Designing a minibinder against a YbaK-family domain from Megasphaera

The target, a YbaK/proline--tRNA ligase associated domain protein from Megasphaera: MHTIKLLNVCITGAIIISVKGIKHKGEFNMTADKVRLFFAGKGLADRITVRDKVSDTAEHSAAVIGCDIGQIAKTLSFLQDGKVVIILMSGEAKVDNKKYQHQFGMKSKMVPFAQVEDVTGYAPGAVSPYLLKAGTEVYLDVSLQRYQVLYTAAGSLNSTVRLTMDELLDCTNAKGFVDVCKNWQPAAIAAS

The starting binder, 64 residues long: MPLIDRNIPQLERFVRMMRRRVRANKRAGNAMKEHQYRYALYFGQFLLRRRRRKAAEAAGLPPP

Predicted starting complex, target first:
Amino acid sequence: MHTIKLLNVCITGAIIISVKGIKHKGEFNMTADKVRLFFAGKGLADRITVRDKVSDTAEHSAAVIGCDIGQIAKTLSFLQDGKVVIILMSGEAKVDNKKYQHQFGMKSKMVPFAQVEDVTGYAPGAVSPYLLKAGTEVYLDVSLQRYQVLYTAAGSLNSTVRLTMDELLDCTNAKGFVDVCKNWQPAAIAAS
Amino acid sequence: MPLIDRNIPQLERFVRMMRRRVRANKRAGNAMKEHQYRYALYFGQFLLRRRRRKAAEAAGLPPP
């Protein structure tokens, strides 16, 4: 799956990487290249921005993009009864254990940092809700509904993709909305 | 079938079922299940509005 389809796109991209002479960056770029191909298939590749500097915090990403920190949809990974659950939430939001337990019937348990790449296929800080392994569930926290436009990682520490909520739903096959966060100001959720 | 892939009648059935479950759990005092079904209901309603909007657009009609 990955090699054949990525190779078709990567003939051009592999030429770029080969000119640089760095195959190690190509492994992270191969993940970002797969994400770029995914969005190209949806007509959304122009929504991806690749930058010179890495950004692994929501605050830094918002500053570089020039958007509100709440428009950064950070992607967190959790362990639930032997499965992986991905929850997207606004950049300033934090998991509220009581809300999480009301939603899922269990206390939150994040995927440990050392396991993130094995579990998600993405480097820590670059976890993206696209092209996830079968059986992985994706949820969107209501903190994101305050905005028409959101930004997520696009497969690497130096890339983001700009999406509307409708586009994000289409691209993630999200299973549902959840209300599991604190530290964000709810602004008329029903109106947004 | 994931909820996002369901058609309008399927989403209408889902919304009706979620409404019933919200009411039943509210009557039973099960706040955790009531919360869970309330957000499932909200998601189903969001998807239904989205599908209706797309169907109207495809038919050349104003948004519902």
């Amino acid at each position: 799956m990955h090699t054949i389809k990525l190779l078709n796109v990567c003939i051009t991209g592999a030429i770029i990487i080969s000119v640089k002479g760095i195959k190690h960056k190509g492994e992270f770029n191969m993940t970002a290249d797969k994400v770029r191909l995914f969005f190209a298939g949806k007509g959304l590749a122009d929504r991806i921005t690749v930058r010179d500097k890495v950004s692994d915090t929501a605050e830094h990403s918002a500053a570089v993009i020039g958007c509100d920190i709440g428009q950064i949809a950070k992607t967190l990974s959790f362990l639930q009864d032997g499965k992986v659950v991905i929850i997207l939430m606004s950049g300033e939001a934090k998991v509220d254990n009581k809300k999480y337990q009301h939603q899922f019937g269990m206390k939150s348990k994040m995927v440990p940092f050392a396991q993130v790449e094995d579990v998600t296929g993405y480097a820590p800080g670059a976890v993206s809700p696209y092209l996830l392994k079968a059986g992985t569930e994706v949820y969107l926290d209501v903190s994101l509904q305050r905005y028409q436009v959101l930004y997520t990682a696009a497969g690497s520490l130096n890339s983001t993709v700009r999406l509307t909520m409708d586009e994000l739903l289409d691209c993630t096959n999200a299973k549902g909305f959840v209300d599991v966060c604190k530290n964000w100001q709810p602004a008329a959720i029903a109106a947004s | 079938m994931p909820l996002i892939d369901r058609n309008i009648p399927q989403l209408e059935r889902f919304v009706r079922m979620m409404r019933r479950r919200v009411r039943a759990n509210k009557r039973a005092g099960n706040a955790m299940k009531e919360h869970q079904y309330r957000y499932a209901l909200y998601f189903g309603q969001f998807l239904l509005r989205r599908r209706r909007r797309k169907a109207a657009e495809a038919a050349g009609l104003p948004p519902p």

The site runs from a helical stretch of the target bearing K99, H102 and Q103, across a loop spanning N173 to D179, to a helix bearing M165, D166, L169 and D170. Target V142 and Q145 lie alongside. The binder lays its second helix over this surface, with M32, H35 and Q36 at the H102 end, Y39, Y42, F43 and F46 in the middle, and R50 and R53 facing the two helical aspartates.

All structures and binding effects here are computed rather than measured, and they may be mistaken. Each variant is compared with its parent, the best design up to that point.

We begin with K26R+Y39G+P62G, and predicted affinity is higher. Binder positions 26 and 62 make no lasting contact with the target before or after. Y39 had rested on target V142 and D179 and hydrogen bonded to D179, whereas glycine only grazes F177. Binder H35 now reaches target K99 and D179, bonding to the backbone of the latter, although binder Y42 gives up Q145 and R50 loses its salt bridge to D166. Removing the ring may let the helix settle differently, but the three substitutions cannot be separated. All are carried into the new parent.

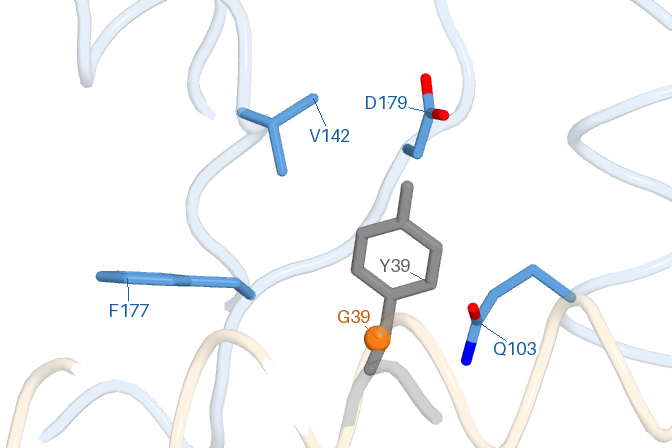
Y39G beside target Q103, V142, F177 and D179, with the old side chain in gray, the new one in orange and target residues in blue. These views use one predicted model apiece and draw its polar contacts as dashes; the text counts only contacts that most of the models share.

F43S is predicted to diminish binding sharply, and no reliable bound arrangement emerges. In the parent, F43 lies against target L169 and the loop residues K175, G176 and F177. A flat, nonpolar ring can cover both a leucine side chain and a stretch of backbone. Serine is small and polar, and presumably leaves that patch bare.

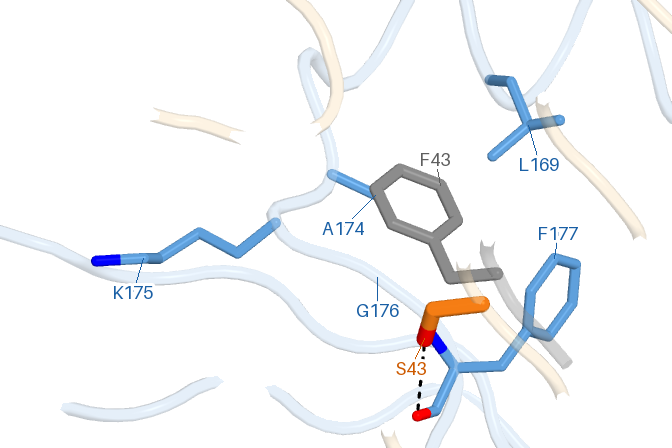
F43S with target L169 and the loop from A174 to F177.

M32R+F43M+F46Y ranks far lower, with its placement on the target uncertain. The parent's M32 touches target H102, and its F46 sits on M165, D166, L169 and F177. The variant brings a charge to the first spot and a hydroxyl to the second, while trading the rigid F43 ring for a flexible chain. Any of these could be responsible.

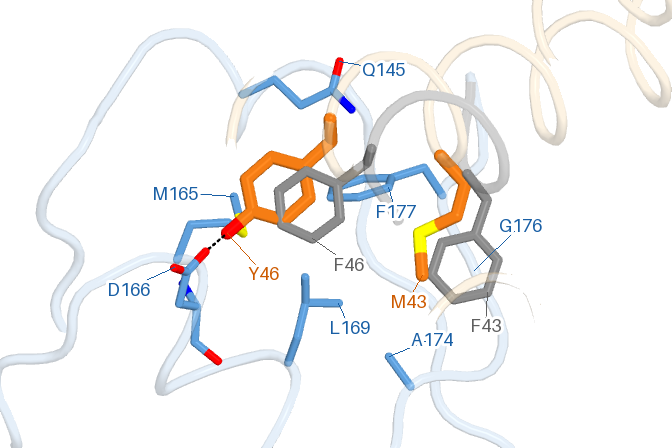
F46Y and F43M among target M165, D166, L169, G176 and F177.

Next comes A31L+Q36E+R53E, which the calculation strongly disfavors and cannot position with confidence. Binder A31 only brushes target H102, but Q36 hydrogen bonds to the backbone of H102 and Q103, and R53 forms a salt bridge with D166. Glutamate at 36 cannot ordinarily donate a hydrogen bond, and at 53 it would face a like charge. Both are plausible costs, though this variant isolates neither.

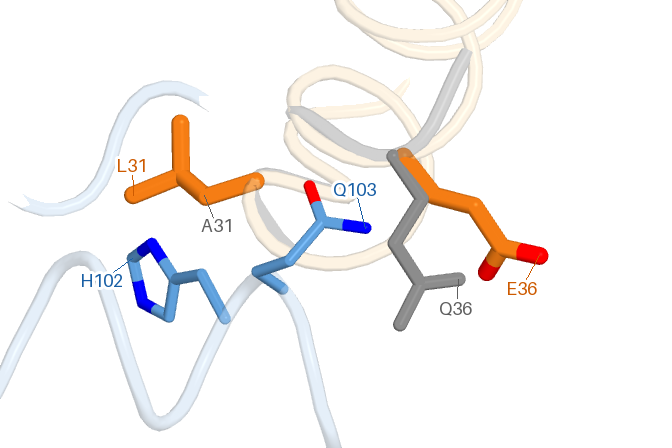
Q36E and A31L near target H102 and Q103, with the variant laid onto the parent's pose.

With R53V alone, predicted affinity is much lower and the binder has no well-defined position. Arginine is long and positively charged, which suits it to reach the carboxylate of target D166. Valine has neither the reach nor the charge, and is also less comfortable in a helix. The result suggests that this salt bridge matters even at the edge of the site.

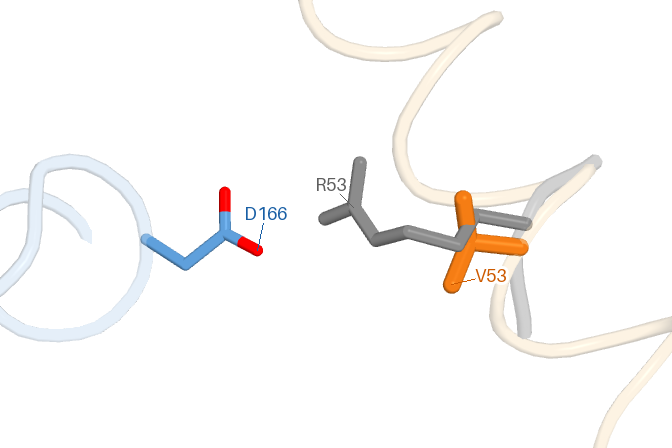
R53V opposite target D166, superimposed on the parent's pose.

Q36L also ranks far lower, without a dependable model of the complex. Leucine is close to glutamine in size and could in principle still lean on target Q103. It has no amide, however, so the likely loss is hydrogen bonding to the backbone of H102 and Q103.

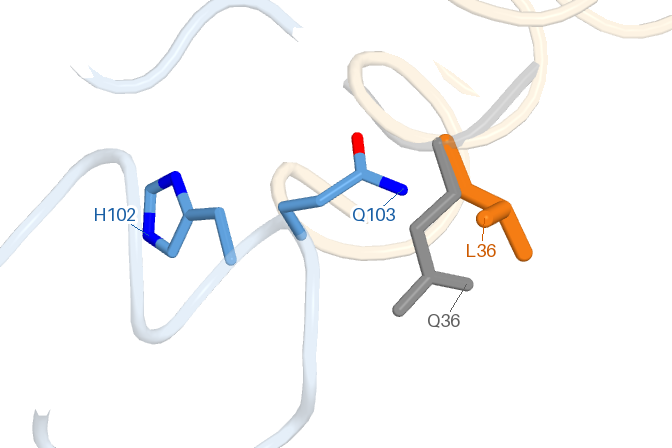
Q36L next to target H102 and Q103, placed in the parent's pose.

One position earlier, H35E is heavily disfavored by the calculation, and the docking becomes uncertain. The parent's histidine nestles among target K99, H102, Q103 and D179 and hydrogen bonds to the D179 backbone. Glutamate might seem a partner for K99, but it removes the ring and brings a negative charge close to D179, which probably outweighs any attraction.

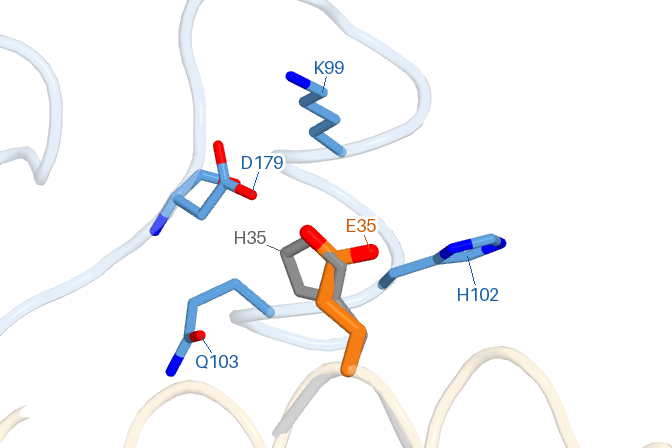
H35E amid target K99, H102, Q103 and D179, overlaid on the parent's pose.

F46V is predicted to diminish binding greatly, and yields no trustworthy complex. Phenylalanine here spans from M165, D166 and L169 on the target helix to F177 on the loop. Valine keeps the nonpolar character but is probably too short to bridge the two.

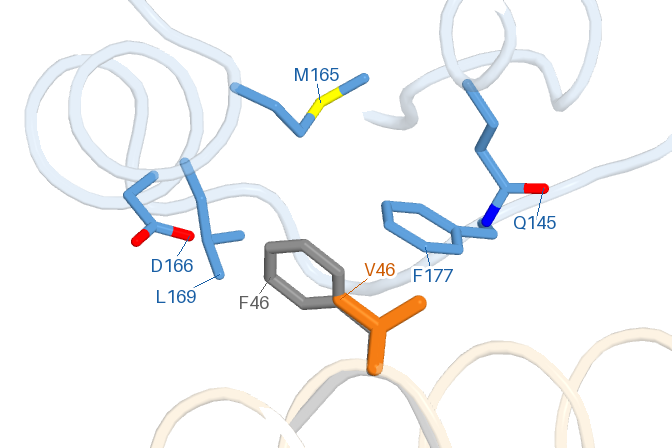
F46V with target M165, D166, L169 and F177, shown in the parent's pose.

For R53F, predicted affinity is again much lower, with no settled binding mode. Phenylalanine supplies bulk that valine lacks, yet it cannot pair with target D166 either. Taken together, the substitutions at 53 point to positive charge as the useful property.

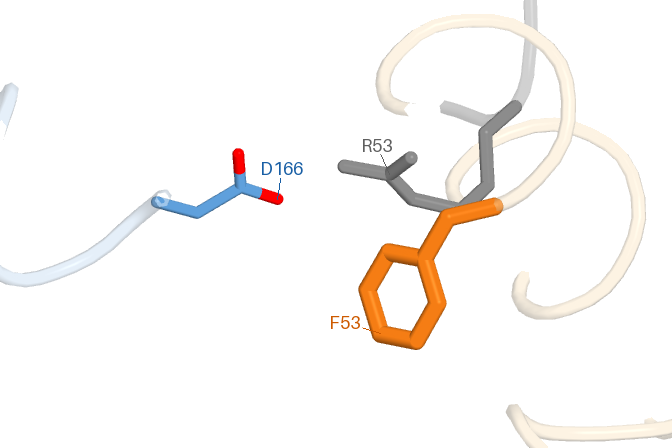
R53F and target D166.

Now we move to the binder's N-terminal loop, where I4R is predicted to boost binding. I4 touched target L169 in the starting design but has no persistent contact in the parent. Arginine lies along L169 and N173 and hydrogen bonds to the backbone of A174, while binder M32 picks up a contact with target G105. A long chain with a hydrogen-bonding tip seems well suited to this border between nonpolar surface and exposed backbone. This variant becomes the parent.

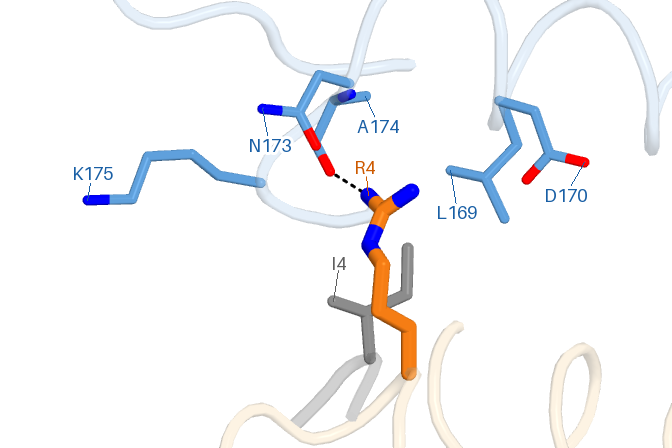
I4R beside target L169, D170, N173, A174 and K175.

On that background, Q36E by itself ranks far lower, and the binder cannot be placed reliably. In this parent, Q36 rests on target Q103 and hydrogen bonds to its backbone. Glutamate has almost the same shape but replaces the amide NH2 with a charged oxygen. If the partner is a backbone carbonyl, as seems likely, that exchange turns a hydrogen bond into a repulsion.

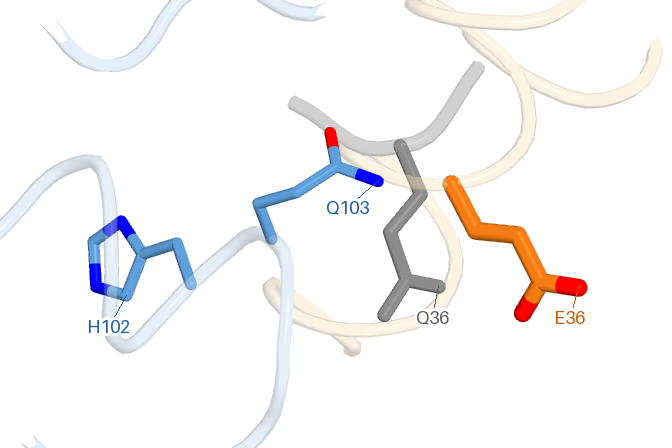
Q36E facing target H102 and Q103.

G39A is strongly favored by the calculation. Where glycine only skimmed target F177, alanine lightly touches Q103, F177, V178 and D179, and binder M32 lets go of G105. Such light contacts hardly explain so large a change. The methyl group may fill a small gap, and alanine generally steadies a helix better than glycine, so the binder may hold its shape more readily. A39 is carried forward in the new parent.

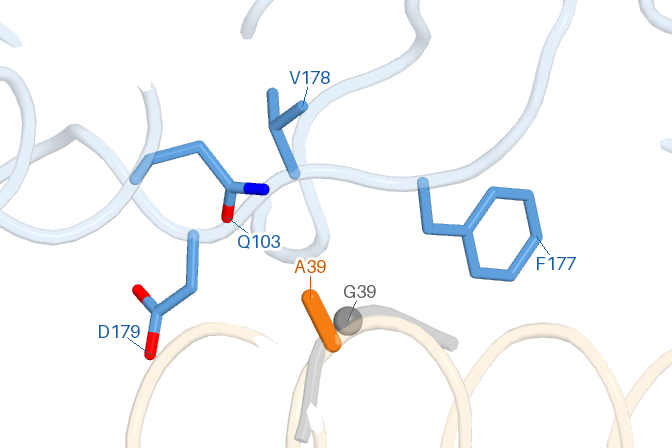
G39A with target Q103, F177, V178 and D179.

F46V, now on the parent containing R4 and A39, gives much lower predicted affinity. This time there is a modelled complex to inspect. Valine keeps target L169 but loses M165, D166 and F177. Binder R4 comes off L169 and H35 off H102 and Q103, and new contacts by M32, Q36 and A39 evidently do not compensate. Shrinking this one side chain seems to disturb the seating of the whole helix.

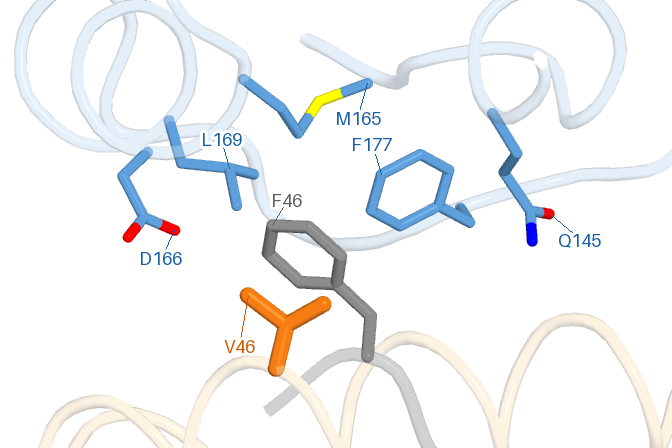
F46V in the later parent, near target M165, D166, L169 and F177.

F46A likewise ranks far below the parent. Alanine retains only target F177 from the surface that the ring covered. Binder R4 gains a hydrogen bond to target N173 but leaves L169, and H35 loses K99 and H102 as M32 moves against K98 and K99. As with valine, the inference is that a small side chain cannot span this patch.

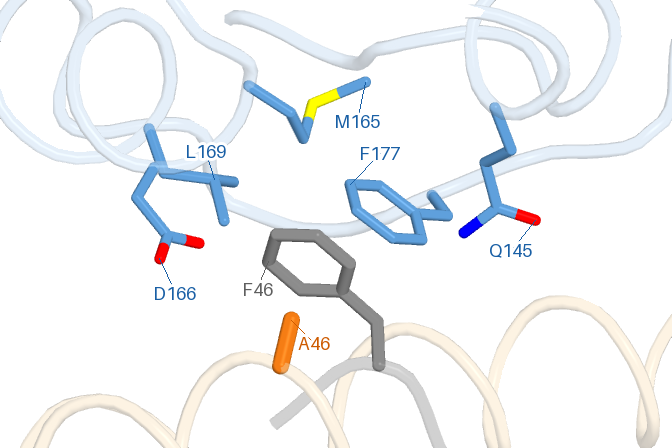
F46A with target M165, D166, L169 and F177.

The combination Y42L+L47K+R49Q is predicted to diminish binding substantially. Leucine at 42 still contacts target V142, as tyrosine did. Binder L47 had just grazed L169, and R49 had grazed Q145 and A190, while neither replacement holds a contact. Binder R50 regains its salt bridge with D166, but R4 loses both its contact with L169 and its bond to the A174 backbone. That loosening may contribute, although no single substitution can be blamed.

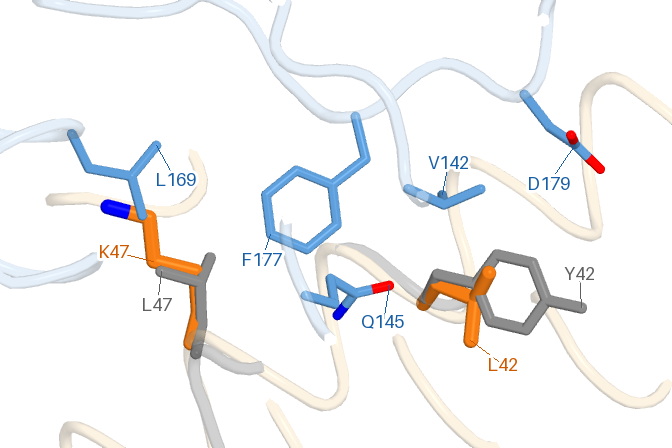
Y42L and L47K with target V142, Q145, L169, F177 and D179.

With Q36M, predicted affinity is far lower. Methionine still rests on target Q103, but the hydrogen bonds to the H102 and Q103 backbone are gone. Binder H35 slips off those same residues and R4 off L169, despite new contacts from M32 to K98 and K99 and a hydrogen bond from H35 to D179. Along with leucine and glutamate, this suggests that filling the space is not enough without the amide.

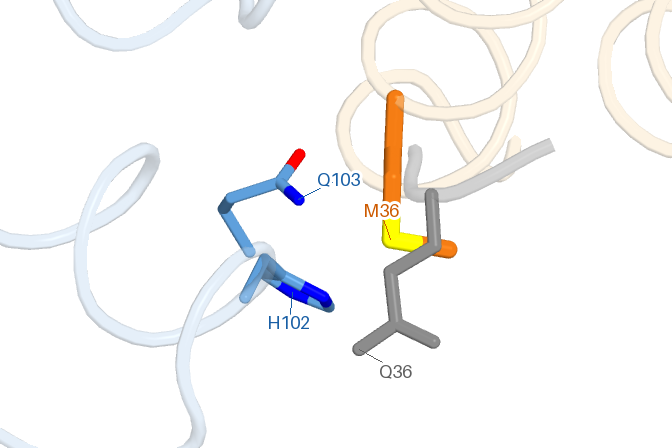
Q36M alongside target H102 and Q103.

The best design overall is the G39A variant, which differs from the start by I4R+K26R+Y39A+P62G. It ranks far higher than the starting binder, and its interface is predicted with confidence.

Its sequence: MPLRDRNIPQLERFVRMMRRRVRANRRAGNAMKEHQYRAALYFGQFLLRRRRRKAAEAAGLGPP

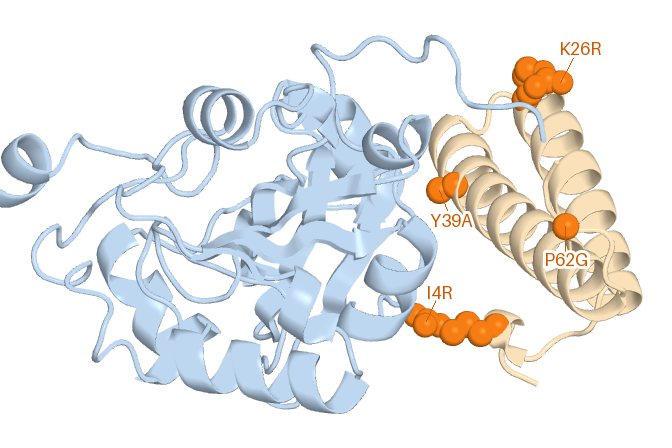
The whole final complex, with the target in pale blue, the binder in pale orange and side chains that differ from the start as orange spheres.

So what does this target want from a binder? In the middle of the site, the predictions favor phenylalanines at binder positions 43 and 46, covering target L169, F177 and their neighbors. Smaller side chains are disfavored at both. At position 39 they favor alanine clearly over glycine, while the case against the original tyrosine rests on a combined variant.

At one end, the predictions favor glutamine at 36, hydrogen bonding to the backbone of target H102 and Q103, and histidine at 35, reaching D179. Glutamate is to be avoided at either position, as are leucine and methionine at 36. At the other end, they favor arginine over nonpolar residues at 53, opposite target D166, and arginine at 4, reaching the A174 backbone. Binder R50 pairs with target D170 and Y42 rests on V142, though neither is varied alone. The predicted recipe is an aromatic center on a steady helix, flanked by hydrogen-bond donors for the target's backbone and positive charge for the aspartates on its helix.